The target is a GCN5-like N-acetyltransferase from Pseudomonas.

Target sequence: MNTVTSDSISDDLYAPELRFIHWIEELSDGTHLLIRPIQEDDRQRAFEFITRLSPQTQHFRFLSPNNDHAPLALDQIMDTDYQQRMTYVALIMEDNNQLTEIGLSRYAATEGDSCCECAVVVAEKWQDRGLGKLLMQHLMNAARLNGFYRMFSIDAVKNARMFNLARSLGFECHPDPLERGQVVYKVGL

Starting binder: MSVEEIYAELIKWQFQHYIQFSEALKGKSKEEMEEIFEKYVEEVYEIFKEVMKNNPKLNEKELEFNKNLLLLRLKRALERAIKKKEEEEQ

Structure prediction before any mutation:
Amino acid sequence: MNTVTSDSISDDLYAPELRFIHWIEELSDGTHLLIRPIQEDDRQRAFEFITRLSPQTQHFRFLSPNNDHAPLALDQIMDTDYQQRMTYVALIMEDNNQLTEIGLSRYAATEGDSCCECAVVVAEKWQDRGLGKLLMQHLMNAARLNGFYRMFSIDAVKNARMFNLARSLGFECHPDPLERGQVVYKVGL
Amino acid sequence: MSVEEIYAELIKWQFQHYIQFSEALKGKSKEEMEEIFEKYVEEVYEIFKEVMKNNPKLNEKELEFNKNLLLLRLKRALERAIKKKEEEEQ
């Protein structure tokens, strides 16, 4: 009998914490991109990112109809425990060595077994470059590692970019029976 | 500084270091690229040693993982640049 003994098997395999993992990516135009979980020092960058979005985007993605909810939407983005609620930011390095946020993705656990709601937003200048898919892929992987089996998002029927993105990621699209003009995207993780 | 703030600054430095390395390889011979690589790797070791020394509350395994990830990224960037140079010359 020839066995490489199991008493040498170690539980020392290191699994890095998600809050400290980051990715460096390159867009097709050569732009370098940093993706990582949001940190407290991103608060001002996230605020500036949100305020550069169109009012319609701010209203639909982060807030009910009240424009006074921008600080509340920021508090939601910043409310990240890296397990039940996760926000990834996509950052570029400006010529002055300052970081600028150009996109984010977020999930938050909902009621029900192993289910989370997600959202993704990319600055208009940076759309149609694969950034939304990249941000969602990292988010979906984090959700899987944290034990989620289902993910959903609610968006406007007219948001063709979200429809195309969701389809490319394998989401199913269903009309929202409670709100005219909205759809629910659902996926198994 | 909190652990999270230290890592945020370290990750920013890693991102900047990688960008600078990638730019420094442009227009270089294979031999020059390898010399630049050695210089940038030395800086990685120096910075991560200093961060560990000055921040004993950091998890050593986590910091080592981050260091090794950057070293791998620099190595792969070098390999791509050399391969692209060889293809252009043939």

Every structure and binding outcome here is a computed prediction, and nothing has been measured.

The first design makes I11->L + F65->E in the starting binder, which serves as the parent (the best design so far). Binder I11, in helix 1, rests against target H22, L34 and R36, while F65, in helix 3, covers target P16. Once both mutations are introduced, the predicted interaction stays about the same. L11 reaches only H22 and E65 makes no lasting contact, so the lost packing seems dispensable. The parent is kept.

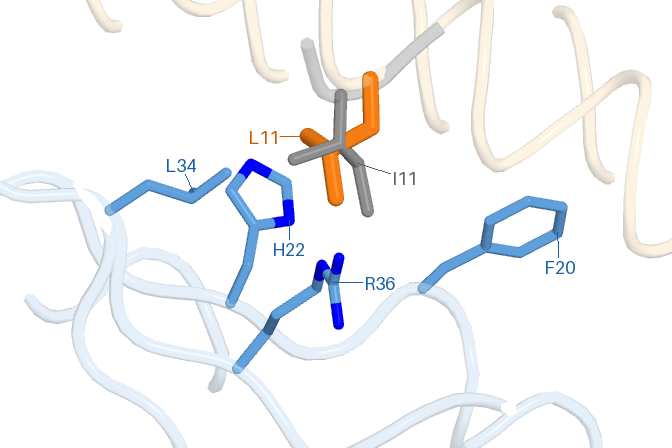
I11->L near target F20, H22, L34 and R36, with the old side chain gray, the new one orange and target residues blue. Dashes in these pictures mark polar contacts in a single prediction; only those that persist from model to model count as bonds in the text.

Y7->D replaces a helix 1 ring that lies against target F20. If this mutation is made, the binder is expected to bind worse. D7 still meets F20, but binder V3 no longer does, and binder E62 loses its hydrogen bond to target Y14. The likely cost is a carboxylate, which prefers water, pressed against a nonpolar ring. The mutation is dropped.

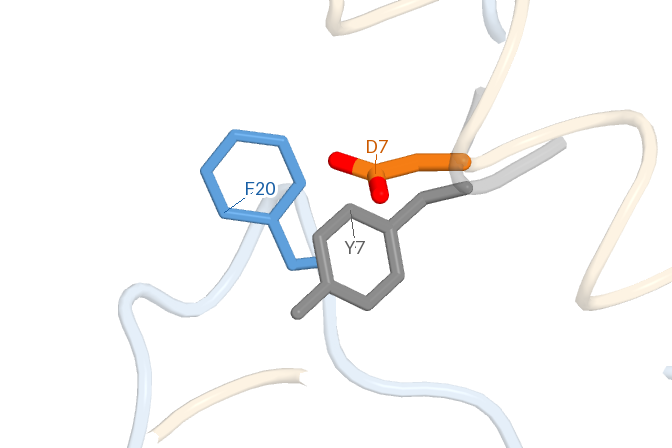
Y7->D beside target F20.

E4->D + L69->I alters a helix 1 residue that forms a salt bridge with target R19 and a helix 3 residue that grazes target H22. The predicted binding is essentially unchanged relative to the parent. D4 keeps the salt bridge and also touches F20, while I69 has no consistent partner. These conservative swaps probably disturb too little to matter, and neither is carried forward.

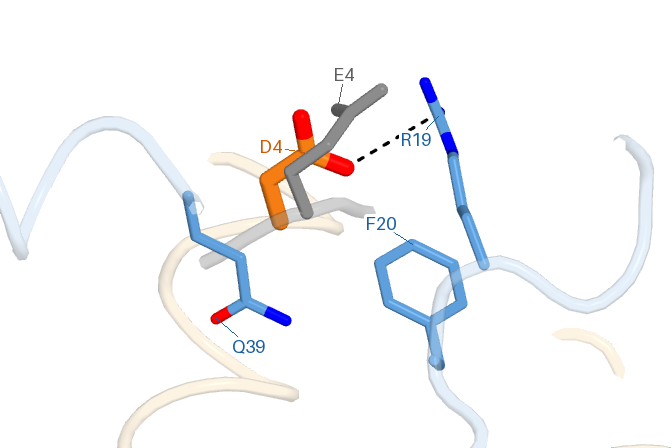
E4->D with target R19, F20 and Q39.

E4->V + K12->Y takes the acid away from target R19 and changes a helix 1 lysine that leans on target L99 and hydrogen-bonds to the backbone of target N97. With the pair introduced, the modelled interaction persists at about the same strength. V4 only brushes R19, F20 and Q39. Y12 keeps both of the lysine's contacts and adds target M93. Either the salt bridge is worth little or the tyrosine offsets its loss. The parent stays.

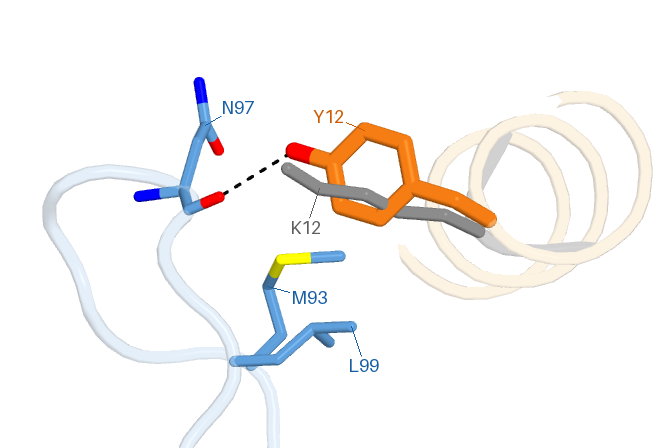
K12->Y with target M93, N97 and L99.

Y18->K changes a helix 1 tyrosine that sits against I24 and H32 on the target's strands. If lysine goes here, the binder is predicted to bind less well. K18 still touches I24 and hydrogen-bonds to H32, but a flexible, charged chain is probably a poor substitute for a broad ring on this surface. Y18 is retained.

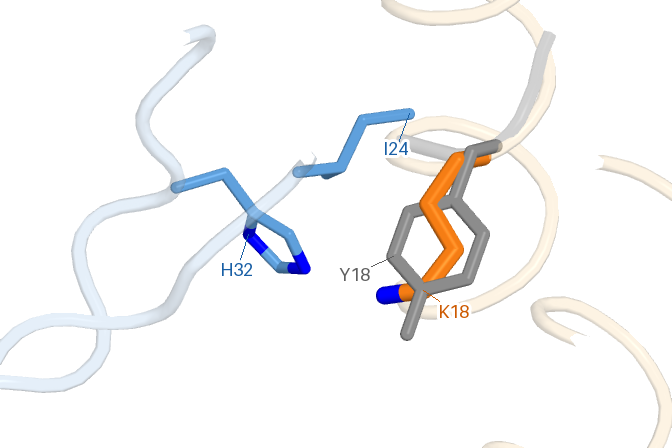
Y18->K with target I24 and H32.

I11->W + Q14->N enlarges the binder residue facing target H22, L34 and R36, and shortens a helix 1 neighbor that skims target H22 and I24. The binding prediction is about level with the parent. W11 spreads over target F20, I21, H22 and R36 and hydrogen-bonds to H22, but leaves L34. N14 remains marginal, and binder N66 gains a hydrogen bond to the F20 backbone. The added contacts bring no evident benefit, and the pair is set aside.

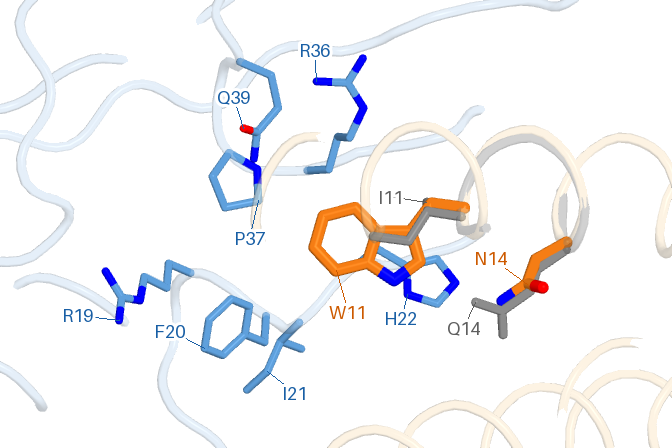
I11->W + Q14->N near target F20, I21, H22 and R36.

I11->H + F15->V changes the same isoleucine together with F15, which projects from helix 1 into a largely hydrophobic patch formed by target I24, H32, L33, L34, I92, M93 and L99. Once these mutations are in, the predicted interaction weakens sharply. The binder adopts a different pose, with V15 against target P177 and H11 lacking a regular partner. Valine may be too small to hold the patch, though this design cannot separate the two changes. Both are discarded.

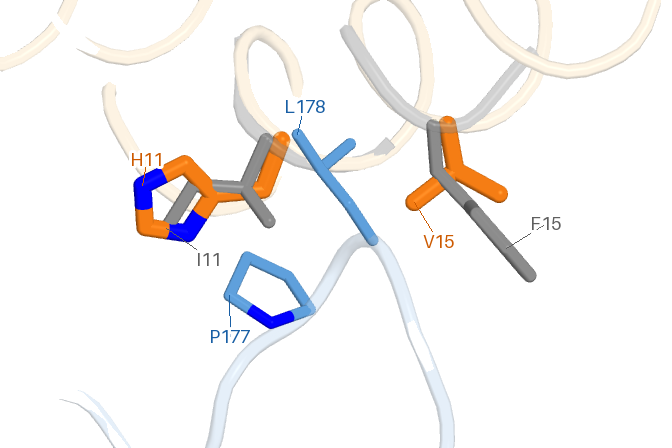
F15->V + I11->H near target P177 and L178, with the parent overlaid on this design's pose.

F15->M puts a flexible hydrophobic side chain in place of the ring in that patch. With this change, the binder is expected to bind worse. M15 holds on to target L33, L34, I92 and M93 but misses I24, H32 and L99. Hydrophobicity alone seems insufficient, since methionine lacks the width to span the site. The parent keeps F15.

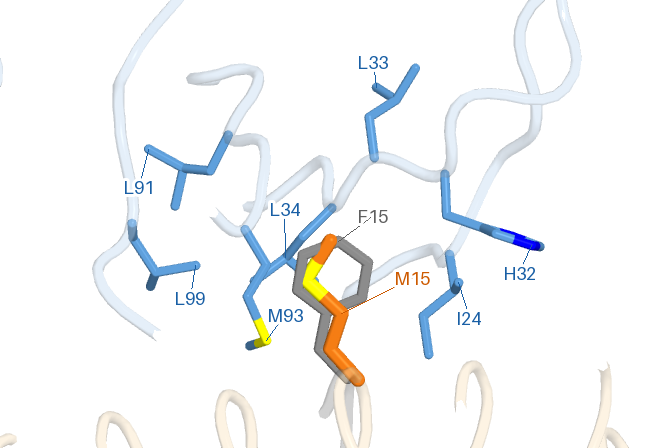
F15->M with target I24, H32, L33, L34, M93 and L99.

F15->V is next made alone, leaving I11 in place beside the ring's patch around target L34 and M93. Predicted binding is greatly weakened relative to the parent. The pose again shifts, bringing V15 to target P177. This mutation is therefore enough to dislodge the modelled binder without I11->H, which suggests that the ring anchors the interface. It is not adopted.

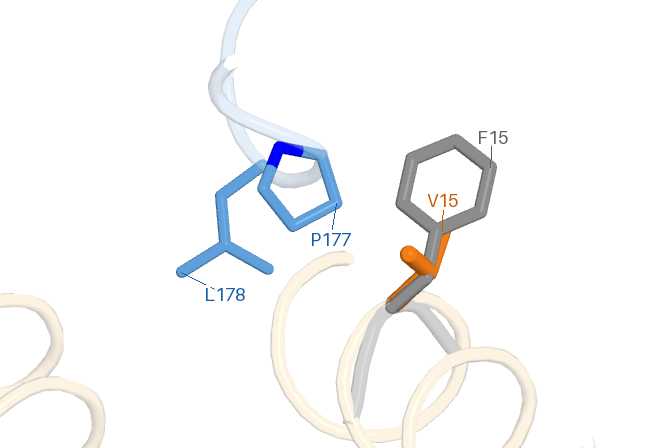
F15->V near target P177 and L178, with the parent overlaid on this design's pose.

K12->F replaces the lysine that touches target L99 and bonds to the N97 backbone. Once phenylalanine is introduced, the computed interaction holds roughly steady. F12 lies against M93 and L99 and has no hydrogen bond to N97. Extra nonpolar contact may make up for the bond, or the bond may contribute little. K12 stays.

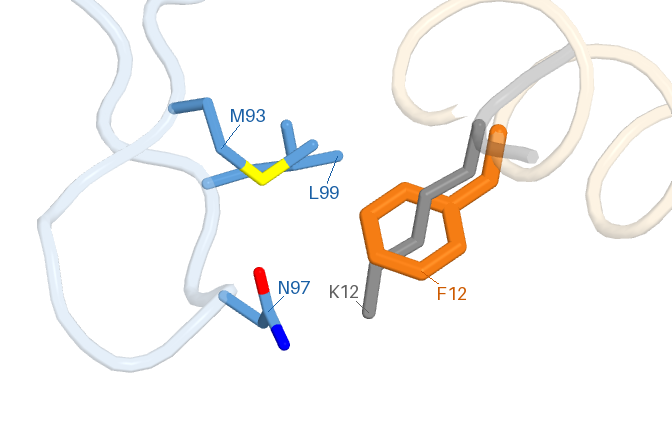
K12->F with target M93, N97 and L99.

Q16->R lengthens a helix 1 residue that contacts target M93 and hydrogen-bonds to target N97. If this mutation is made, the binder is predicted to bind better. R16 lies along both M93 and N97, without the hydrogen bond. No salt bridge appears, so the gain may come from a larger side chain covering these residues, although the contacts alone do not settle it. This design becomes the parent.

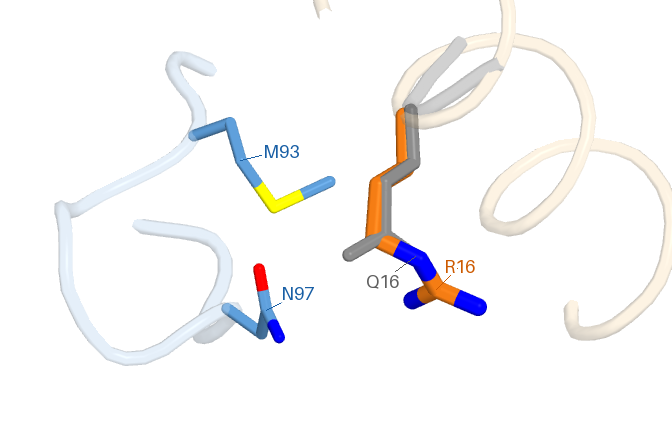
Q16->R with target M93 and N97.

R16->F exchanges that arginine, lying over target M93 and N97, for an uncharged ring. The predicted binding is comparable to that of the new parent. F16 touches the same residues, which supports the idea that size matters more here than charge. R16 is carried forward.

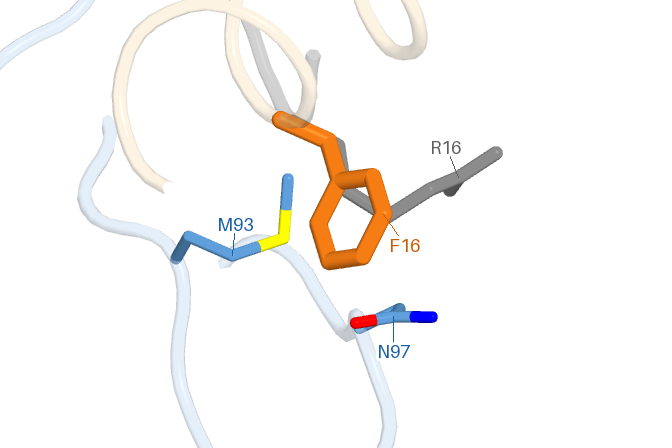
R16->F with target M93 and N97.

Y7->A trims the tyrosine facing target F20 down to a methyl group. With alanine introduced, the modelled interaction remains much as it was. A7 touches target R19 and F20, binder I11 and N66 also meet F20, and binder V3 shifts from F20 to R19. Binder K61 loses contact with target Y14, and E62 loses its hydrogen bond to it. That bond also vanished with Y7->D, so the earlier penalty more likely reflects aspartate's charge than the loss of the bond or the ring. The parent is unchanged.

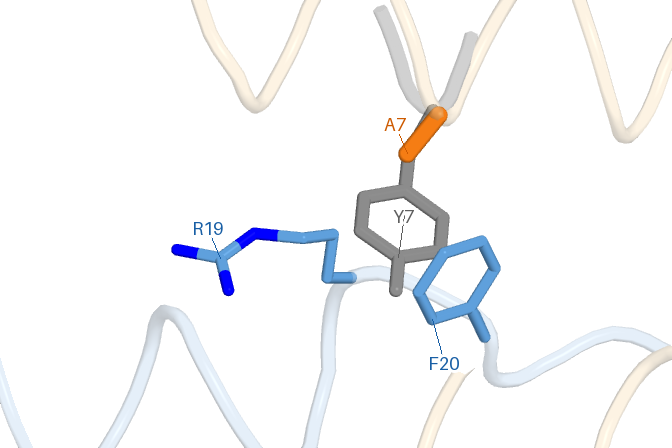
Y7->A with target R19 and F20.

F15->N + E62->Q puts a polar amide in the hydrophobic patch and neutralizes a helix 3 glutamate. Binder E62 lies against target Y14, P16 and F20 and hydrogen-bonds to Y14 and the E17 backbone, close to E17's own negative charge. If both mutations are made, the binder is expected to bind far worse. No reliable pose emerges, so there are no new contacts to read. The other substitutions of F15 make asparagine the likelier cause, but the effect of E62->Q is unresolved. Neither is kept.

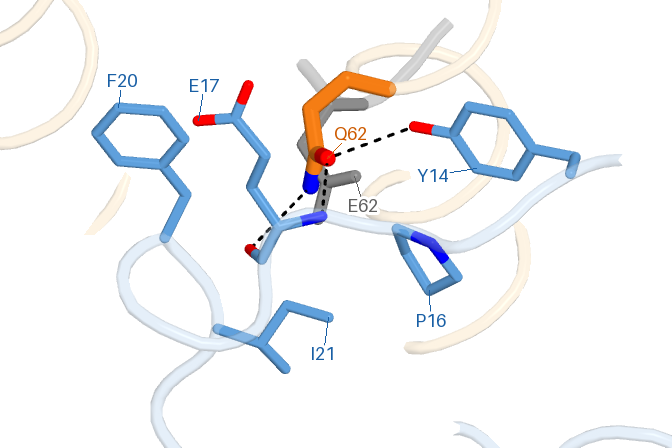
E62->Q with target Y14, P16, E17, F20 and I21.

F15->V returns, now in the parent carrying R16, and again replaces the ring that spans target I24, L34, M93 and their neighbors. Relative to this parent, predicted binding is much weaker. V15 ends up at target P177 in a different pose, so R16 apparently cannot compensate for the missing anchor. F15 remains.

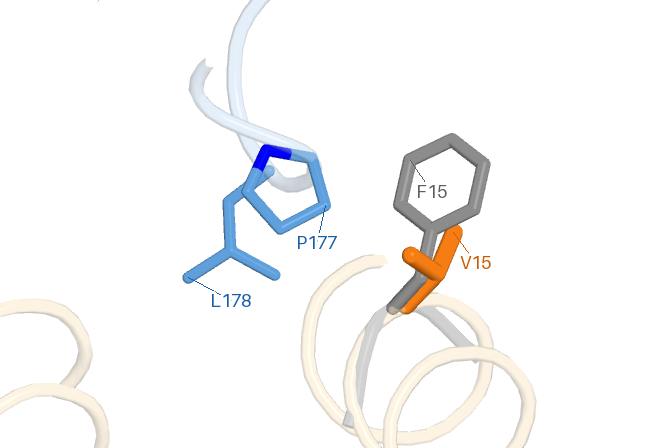
F15->V beside target P177 and L178, with the R16 parent overlaid on this design's pose.

N59->S + R73->Y changes a binder loop residue that just reaches target Y14, along with a helix 3 arginine that touches target I24 and hydrogen-bonds to the side chain and backbone of target H22. Once the pair is introduced, the predicted interaction strengthens. Y73 rests against target W23 and I24 and hydrogen-bonds to the I24 backbone, while binder L69 settles against H22. S59 still only grazes Y14. A ring with a hydroxyl plausibly suits a strand that offers both nonpolar side chains and a backbone partner, but neither mutation is tested alone. Both pass into the new parent.

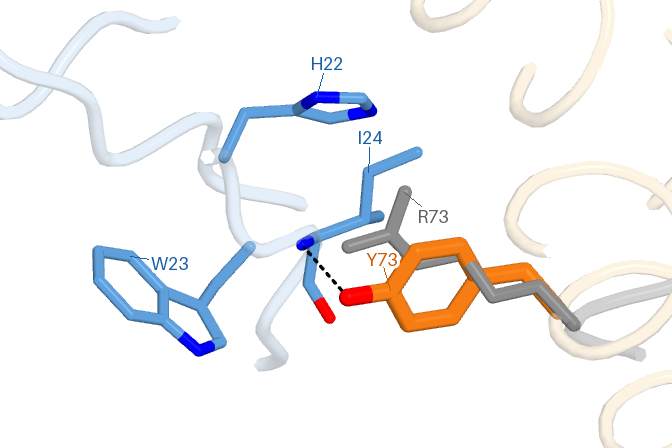
R73->Y with target H22, W23 and I24.

E4->A removes the acid that pairs with target R19, this time with no other mutation. If it is made, the binder is predicted to bind about equally well. A4 makes only glancing contact with target F20 and Q39. Elsewhere, binder F65 picks up target I21, and binder E62 is no longer close to the charge of target E17. As the valine design hinted, the salt bridge seems to add little. The parent keeps E4.

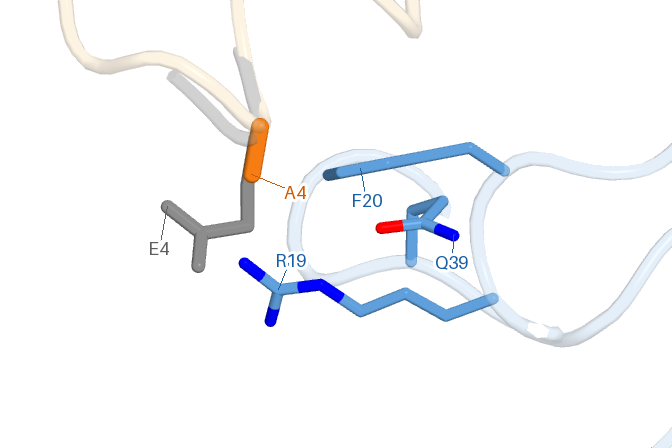
E4->A with target R19, F20 and Q39.

N66->Q adds one methylene to a helix 3 residue that makes only slight contact with target F20 and H22. Predicted binding is improved relative to the parent. Q66 now lies against H22, binder I11 gains F20, and binder E62 trades contact with target P16 for E17. The extra reach probably closes a gap at H22, though the neighboring adjustments may contribute. The mutation is kept.

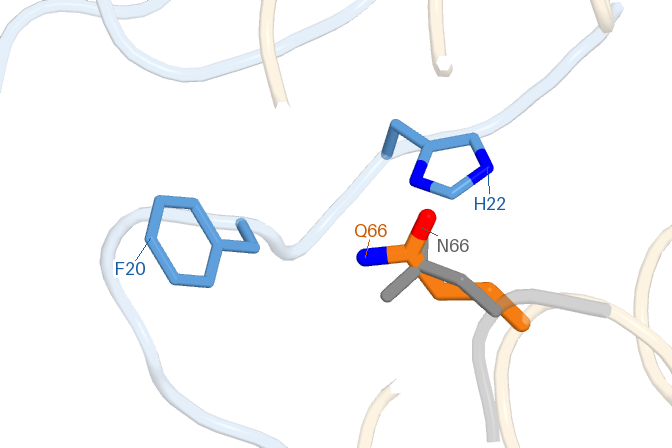
N66->Q with target F20 and H22.

This design is the best overall. It carries Q16->R + N59->S + N66->Q + R73->Y and is predicted to bind far better than the starting binder, with a confidently modelled interface.

Final binder: MSVEEIYAELIKWQFRHYIQFSEALKGKSKEEMEEIFEKYVEEVYEIFKEVMKNNPKLSEKELEFQKNLLLLYLKRALERAIKKKEEEEQ

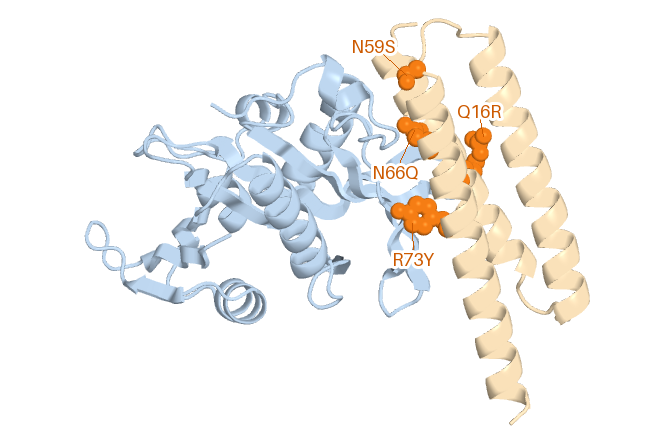
The whole final complex, with the target pale blue, the binder pale orange and the side chains that differ from the start as orange spheres.

Above all, the predictions favor phenylalanine at binder position 15, filling the patch around target I24, L34, I92, M93 and L99. Beside it, they favor tyrosine over lysine at 18, against target I24 and H32, and a large side chain such as arginine or phenylalanine at 16, over target M93. On helix 3, they favor glutamine at 66 to reach target H22, and tyrosine at 73, tested only together with S59, to meet target W23 and I24.

Binder positions 4, 11 and 12 appear more forgiving, and neither the salt bridge to target R19 nor the hydrogen bonds to target N97 seem essential. The changes to avoid are a smaller, more flexible or polar residue at 15, a lysine at 18, and an aspartate at 7, where tyrosine and alanine are both tolerated against target F20.